# Tuning a minibinder against a bacterial NERD domain protein

The starting design is a helical, 77-residue minibinder set against a bacterial NERD domain-containing protein.

Target: MDAFEHVVAGIHDRQGYWTAISHKVPLTAKDKAEIGRISSPRWEIDVIAYKPTENVVKAIECKSYLDSPGVARRGFEGGKNLKLFNEPVLRHVVLSRLLQSLKESGAILPNASVQLCLAAGRMVTKHRPWVEEHFAKSGWELITPEDIRQRIVAMADGGYENSIEAVTAKMLLRNQKVL

Starting binder: DDDLEGMSLEDQVRVYAYHLLRYARSLGDAEAKVRIRRLVKDDPEAFLRLVRRALRENPGASNSSFARPYLRRLLAQ

Computed backbone of the complex, before any changes:
């Protein structure tokens, strides 16, 4: 269980999305053969978010990067992170199977499309223009550190909510009062 | 009320019921599950009216999913 995934799911839940954390996409033997180097029967997506009025499934990969410099251009040039963004065959198979399985279960409307998203806890400042353009050209959504921070701040202004994210934001951001 | 583009009344009922039942299950609320299933079976148009009311009363949905307000109305019956 990843705390950053809960934050990302929480900000979407407050916007009216249905969410699921660590959603497992079942892969068939045919799917795995097409991808090649997958031994697991499932692919895990960090957060999915869906709102029927928009009818788009957001498939959200979460990278907090709290112990690193953040999202950088080099992460999109290869490597073991960000595979859904770097590997077109893997991306196509996983996202198609995600939609198919959600349609079959009745979780989404038949006409739903999928939006691949990255939620980034940190980004390397000098690489940011390149990453933003890369996402725009590819048709992917980038949820920036600033977007996430603004949504967390908004949680602190609301009334009581029984959620870890909202309580934590209130504890950190509200004016202190001492009895 | 009118279909959204590409959506029938039956499809809308199925999808909203799925999410409301999933939410009720996560709370361990067996009574809510029974009431949702009964309303969907007996009067699917009334079910959608309650869903639409819950969405209207939570404009922007800034601090919760639509499920919580709907379940509160259903259980307040």
């Amino acid at each position: 269980m990843d705390a950053f995934e809960h934050v990302v799911a929480g900000i979407h839940d407050r916007q009216g999305y249905w969410t699921a954390i660590s959603h497992k996409v079942p892969l068939t033997a045919k799917d795995k053969a097409e991808i090649g180097r997958i031994s697991s029967p499932r692919w895990e997506i960090d957060v999915i978010a869906y709102k029927p009025t928009e009818n788009v499934v957001k498939a959200i990969e979460c990278k907090s990067y709290l112990d690193s410099p953040g999202v950088a251009r080099r992460g999109f040039e290869g490597g073991k992170n960000l595979k859904l963004f770097n590997e077109p065959v893997l991306r196509h198979v996983v996202l198609s199977r995600l939609l198919q399985s959600l349609k079959e279960s009745g979780a989404i409307l038949p006409n739903a499309s999928v939006q691949l998203c990255l939620a980034a806890g940190r980004m390397v400042t000098k690489h940011r223009p390149w990453v933003e353009e890369h996402f725009a050209k590819s048709g992917w959504e980038l949820i920036t550190p600033e977007d996430i921070r603004q949504r967390i701040v908004a949680m602190a202004d609301g009334g009581y909510e029984n959620s870890i994210e909202a309580v934590t934001a209130k504890m950190l951001l509200r004016n202190q009062k001492v009895l | 009320d009118d279909d959204l583009e590409g959506m029938s009344l039956e499809d809308q009922v199925r999808v909203y019921a799925y999410h409301l039942l999933r939410y009720a299950r996560s709370l361990g609320d067996a009574e809510a599950k029974v009431r949702i299933r009964r309303l969907v079976k007996d009067d699917p148009e009334a079910f959608l009216r309650l869903v639409r009311r819950a969405l209207r009363e939570n404009p922007g949905a800034s601090n919760s999913s639509f499920a919580r307000p709907y379940l509160r109305r259903l259980l307040a019956q």

The binder leans on its first helix, where Val15, Tyr18 and His19 cover the target's Ser105–Leu109 stretch and reach its Pro52 and Trp18. All structures and binding effects here come from computation, not experiment. Each mutant is made from, and compared with, the best binder so far, called the template.

## 1. E5D and A61G

Both positions lie in binder loops: Glu5 has no lasting contact, and Ala61 grazes target Asp13–Gly16. True or false: these mutations would favor binding.

False; predicted binding is essentially unaffected, and the template stays. The mutant has no dependable placement, so contacts cannot explain the tie.

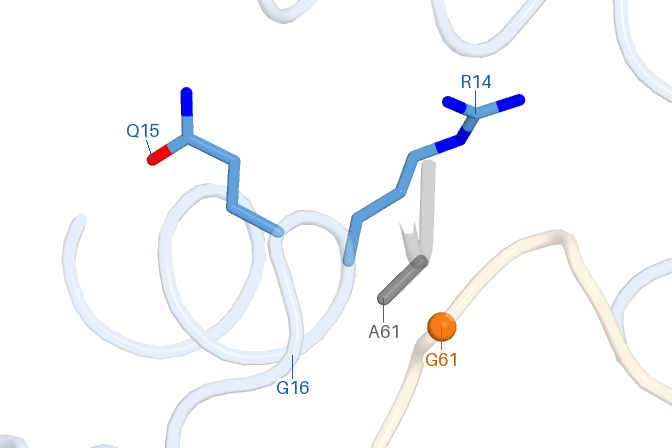
A61G near target Arg14, Gln15 and Gly16, with the old side chain gray, the new one orange and target residues blue. The close-ups each come from a single predicted structure, whose polar contacts are dashed; a bond that most other predictions lack is treated as absent in the text.

## 2. D11E and Y18L

In the first helix, Asp11 rests against target Leu109 and Pro110, and Tyr18 against Ser105–Ala107. Say whether this pair raises binding.

It doesn't; predicted binding falls, and the mutant's position is uncertain. Leucine may cover that stretch less well than a flat ring, but either mutation could be responsible.

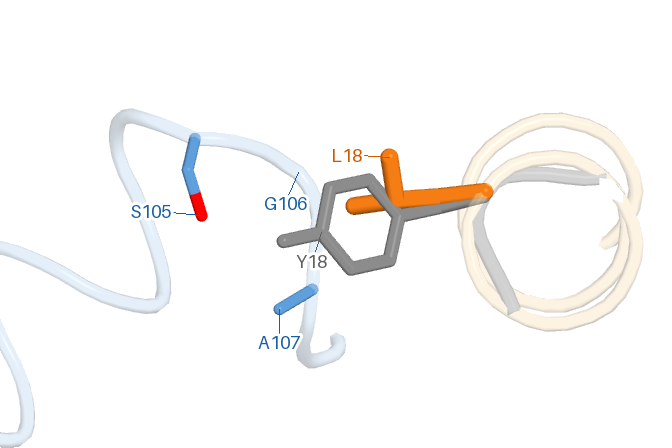
Y18L, overlaid on the template's pose, beside target Ser105, Gly106 and Ala107.

## 3. G6R, V15A and Y16F

Loop residue Gly6 is free of the target, while Val15 meets target Pro52, Ile108 and Leu109, and Tyr16 meets Pro52. Do these mutations make a weaker binder?

Yes, weaker in the prediction, with no reliable docking. Shrinking Val15 plausibly leaves a hydrophobic gap, though that change is not tested alone.

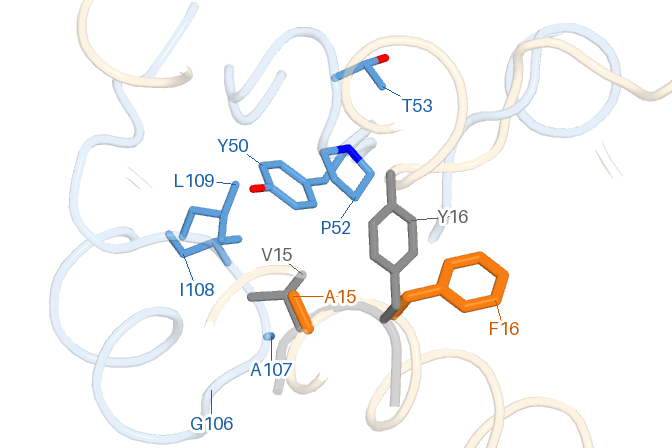
V15A and Y16F, overlaid on the template's pose, near target Pro52, Ile108 and Leu109.

## 4. M7Y, A61R and N63Q

Met7 touches target Leu109, Ala61 skims Asp13–Gly16, and Asn63, in the fourth helix, has no lasting partner. True or false: these mutations would favor binding.

True, by a large predicted margin, and this mutant becomes the template. Tyr7 lies against target Leu109 and Pro110 and hydrogen-bonds to Asn55. Gln63 meets target Tyr17 and Trp18 and forms a backbone hydrogen bond with Asp13, while Arg61 stays peripheral. Binder Leu4 replaces Tyr16 against Pro52. A better grip at both ends of the site probably explains the gain, which belongs to the mutations jointly.

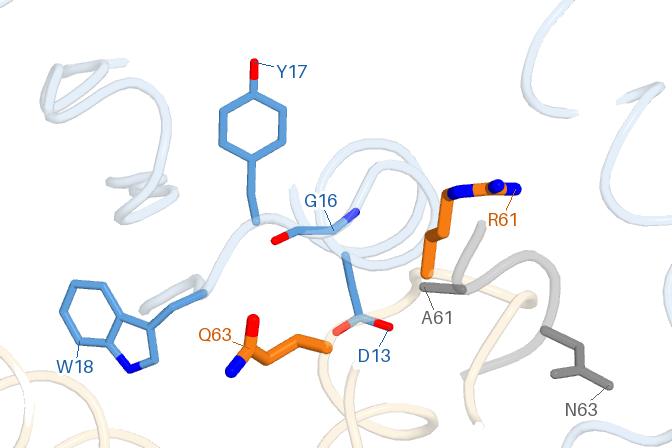
N63Q and A61R near target Asp13, Gly16, Tyr17 and Trp18, with the old binder overlaid on the new pose.

## 5. Y16L and L55R

Tyr16 now only brushes target Pro52, and Leu55, in the third helix, makes no contact. Say whether these mutations raise binding.

They do, in the model, and both are kept. Neither new residue holds the target, but binder Arg14 gains a hydrogen bond to Ile108's backbone, Val15 reaches Ala107, and Leu20 reaches Trp18. The first helix may simply seat better.

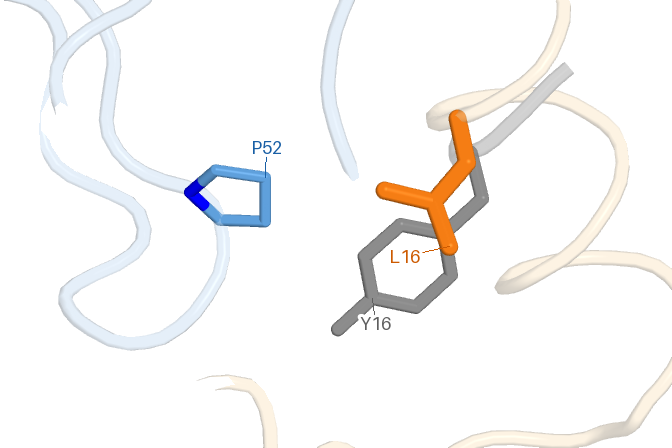
Y16L beside target Pro52.

## 6. Q63W and A67L

Gln63 hydrogen-bonds to target Asp13 and Gly16 and lies against Tyr17 and Trp18; Ala67 also touches Trp18. Does enlarging both weaken the binder?

Yes, it is predicted to be weaker. Both replacements still reach Trp18, but the backbone-to-backbone bond with Asp13 disappears, as do Ser62's bond to Asp13 and Phe66's contact with Trp18. Extra bulk may push this helix out of position.

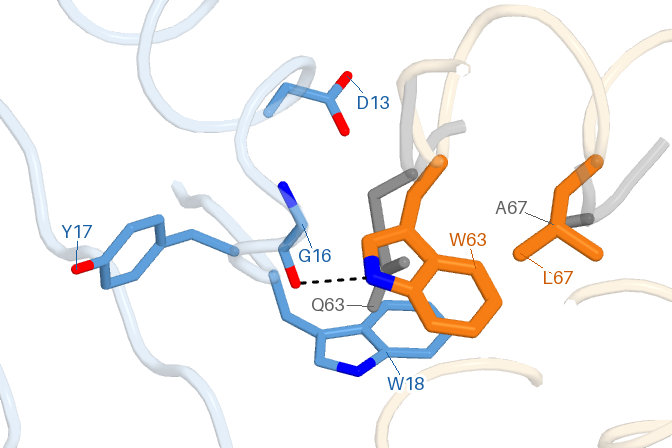
Q63W and A67L by target Asp13, Gly16, Tyr17 and Trp18.

## 7. L20A, S62L and S65Q

Leu20 touches target Trp18, loop residue Ser62 hydrogen-bonds to Asp13 and Glu161, and Ser65 grazes Glu161. True or false: these mutations would favor binding.

False; they strongly disfavor modelled binding. Ala20 and Gln65 hold nothing, Leu62 only skims Trp18, and Gln63 loses some hydrogen bonding. Leucine has no hydroxyl to offer a carboxylate and alanine has little reach, so both sites probably suffer.

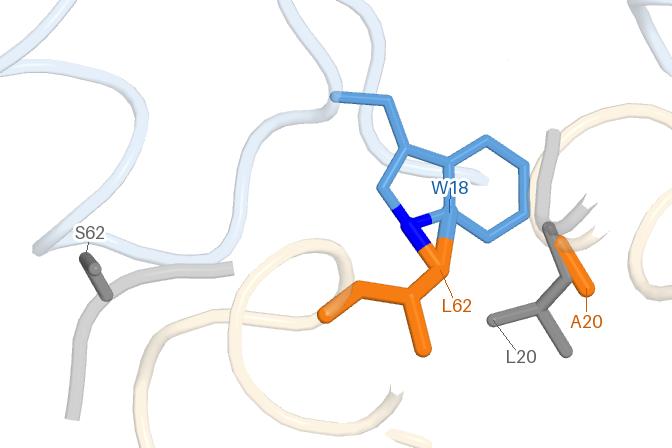
S62L and L20A near target Trp18, with the old binder overlaid on the new pose.

## 8. R14M and Q63I

Binder Arg14 touches target Gly106 and bonds to Ile108's backbone, while Gln63 engages Asp13 and Gly16–Trp18. Say whether these hydrophobic replacements raise binding.

They don't; they lower it in the prediction. Met14 keeps only Gly106, and Ile63 only Trp18. Neither side chain can hydrogen-bond, which likely suits exposed target backbone poorly.

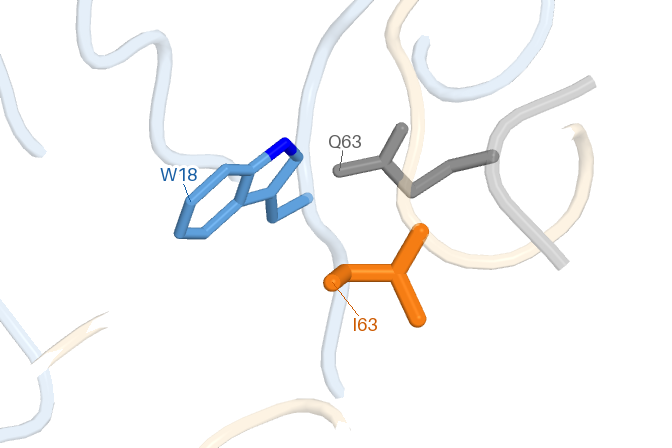
Q63I beside target Trp18, with the old binder overlaid on the new pose.

## 9. D11Y and G60P

Asp11 sits against target Pro110, and loop residue Gly60 lightly touches target Arg14 and Glu161. Do these mutations make a weaker binder?

Yes, a much weaker one by prediction, with no trustworthy placement. Tyrosine could crowd Pro110, or proline could distort the loop leading into Ser62 and Gln63.

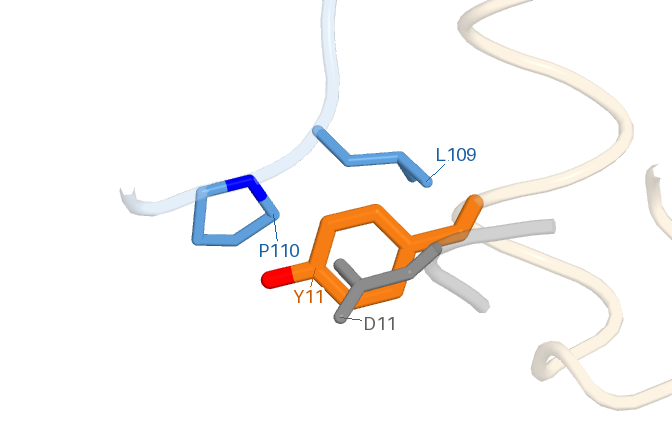
D11Y near target Leu109 and Pro110.

## 10. L4Y and H19I

Leu4 lies on target Pro52 and Thr53; His19 touches Trp18 and hydrogen-bonds to Ala107's backbone. True or false: these mutations would favor binding.

False; expected binding drops sharply, and the pose is unresolved. Isoleucine cannot supply histidine's hydrogen bond, a plausible cause, although the larger Tyr4 may contribute.

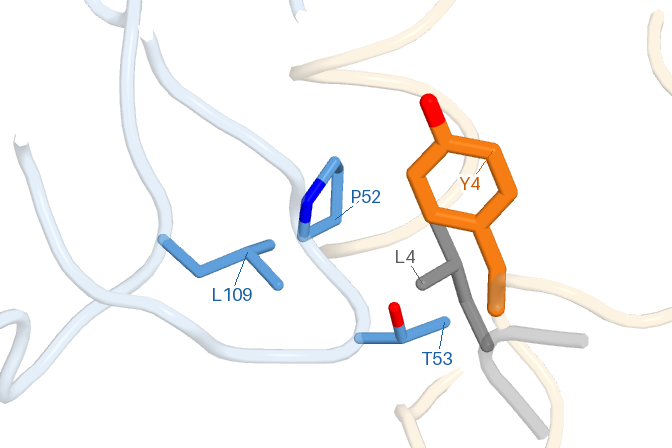
L4Y near target Pro52, Thr53 and Leu109.

## 11. Y18K and Q63N

Tyr18 covers target Ser105–Ala107, and Gln63 spans Asp13 and Gly16–Trp18. Say whether these mutations raise binding.

They don't; computed binding declines. Lys18 touches the same residues, and Asn63 still bonds to target backbone, but it no longer nestles against Asp13 or Tyr17. Ser62 also loses its backbone bond to Glu161. A shorter amide or the missing ring may loosen the fit.

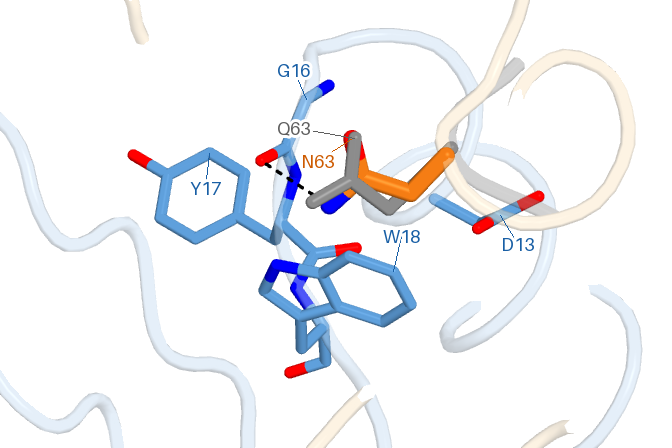
Q63N by target Asp13, Gly16, Tyr17 and Trp18.

## 12. Q12A, S62D and S65H

Gln12 has no target partner, Ser62 bonds to target Asp13 and Glu161, and Ser65 brushes Glu161. Do these mutations weaken the binder?

Yes, greatly, according to the model, which cannot place the mutant reliably. Asp62 would bring a negative charge close to acidic target residues, so repulsion is a reasonable suspect.

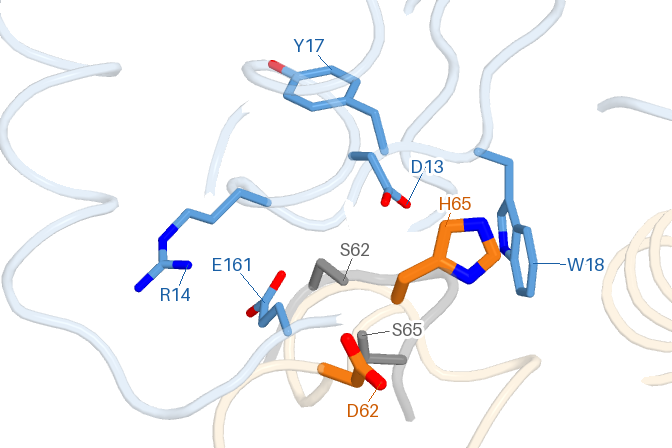
S62D and S65H, overlaid on the template's pose, near target Asp13, Arg14 and Glu161.

## 13. D2E, Y23F and Y70F

Asp2, near the N-terminus, and Tyr70, in the fourth helix, are out of contact; Tyr23 grazes target Trp18. True or false: these mutations would favor binding.

True, as predicted, and all three enter the template. The contacts don't explain why: none is gained, and the bonds from binder Arg14 to Ile108 and from Ser62 to Glu161 vanish. Those bonds appear dispensable.

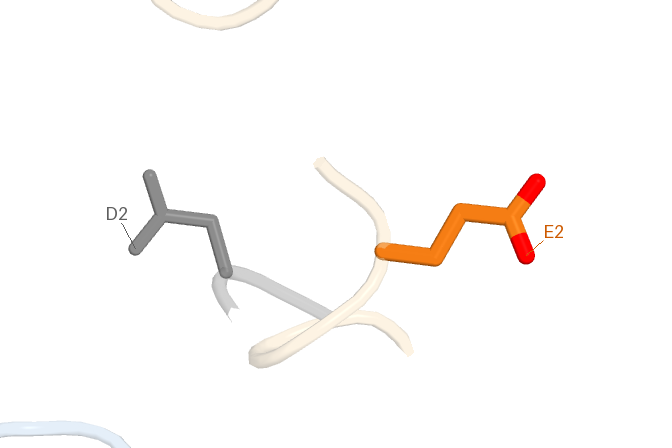
D2E, with the old binder overlaid on the new pose and no target residue close enough to draw.

## 14. D11T, F23N and S64N

Asp11 touches target Pro110, while Phe23 skims Trp18 and Ser64 skims Asp13. Say whether these mutations raise binding.

They don't; predicted binding falls steeply, and no pose is convincing. Threonine and asparagine are both poor helix formers, which may matter here. Every mutant replacing Asp11 has lost ground, though always with other mutations present.

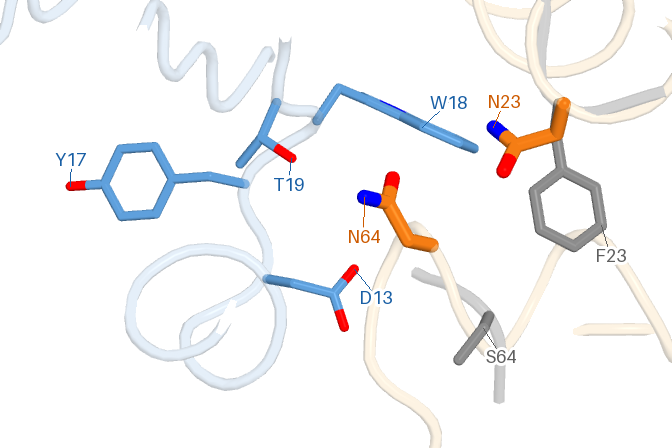
S64N and F23N, overlaid on the template's pose, near target Asp13, Trp18 and Thr19.

## 15. A17S and S65A

Neither Ala17, in the first helix, nor Ser65, in the fourth, now has a lasting target contact. Do these mutations make a weaker binder?

No, a stronger one in the model, and both carry forward. They remain out of contact, but His19 gains target Tyr50, Arg61 gains Gln15, and Ala67 settles on Trp18, while Ser62 lies less snugly against Asp13. The effect seems indirect, perhaps through alanine steadying the fourth helix.

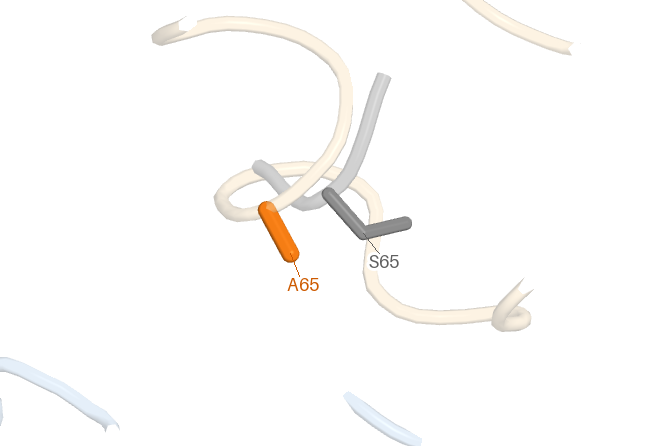
S65A, with no target residue close enough to draw.

## 16. Q63H and A67M

Gln63 bonds to target Asp13 and Gly16 and touches Tyr17 and Trp18, which Ala67 also meets. True or false: these mutations would favor binding.

False; they heavily disfavor predicted binding. His63 adds a hydrogen bond to Trp18 but loses Tyr17, and Met67 stays on Trp18. Elsewhere, Val15 loses Ala107, His19 loses Tyr50, and Arg61 loses Gln15. Bulk here again seems to shift the binder.

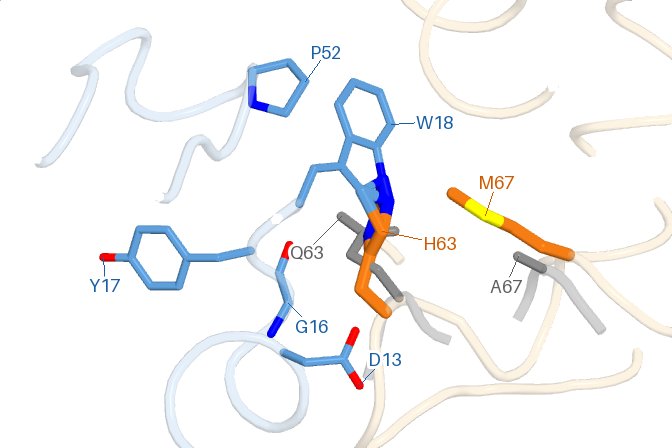
Q63H and A67M near target Asp13, Gly16, Tyr17 and Trp18.

## What this target wants

The best design is mutant 15, with a confidently modelled interface and far better predicted binding than the start. It carries D2E, M7Y, Y16L, A17S, Y23F, L55R, A61R, N63Q, S65A and Y70F.

Final binder: DEDLEGYSLEDQVRVLSYHLLRFARSLGDAEAKVRIRRLVKDDPEAFLRLVRRARRENPGRSQSAFARPFLRRLLAQ

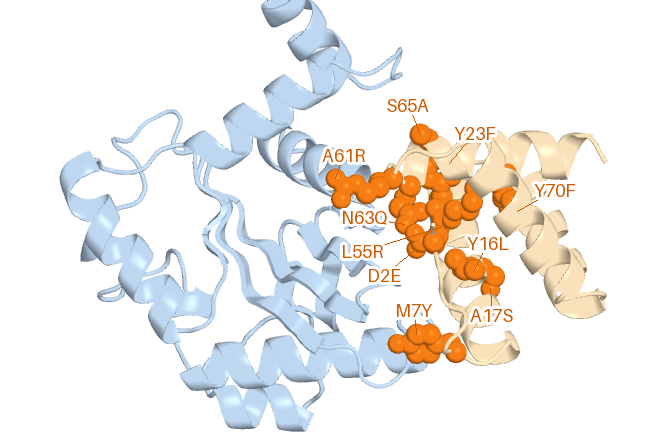
The final complex, with the target pale blue, the binder pale orange and side chains that differ from the start as orange spheres.

Because mutations came in groups, preferences at single positions are inferences. Along the target's Ser105–Pro110 stretch, the predictions favor aromatic rings at binder positions 7 and 18, aspartate at 11 and hydrophobic Val15, with Leu4 covering nearby Pro52 and Thr53. His19 bridges to target Trp18 and Tyr50 while bonding to Ala107's backbone.

Around target Asp13–Trp18, they favor small hydroxyl side chains at 62 and 64 to bond with Asp13, and glutamine at 63 to reach Gly16's backbone. Leu20, Phe66 and a small Ala67 surround Trp18. Arg61 bonds to Gly16 through its backbone, though its charge sits near target Lys51.

The predictions argue against replacing Gln63, enlarging Ala67, putting an acidic or greasy side chain at 62, and stripping the hydrogen-bonding ring from 19.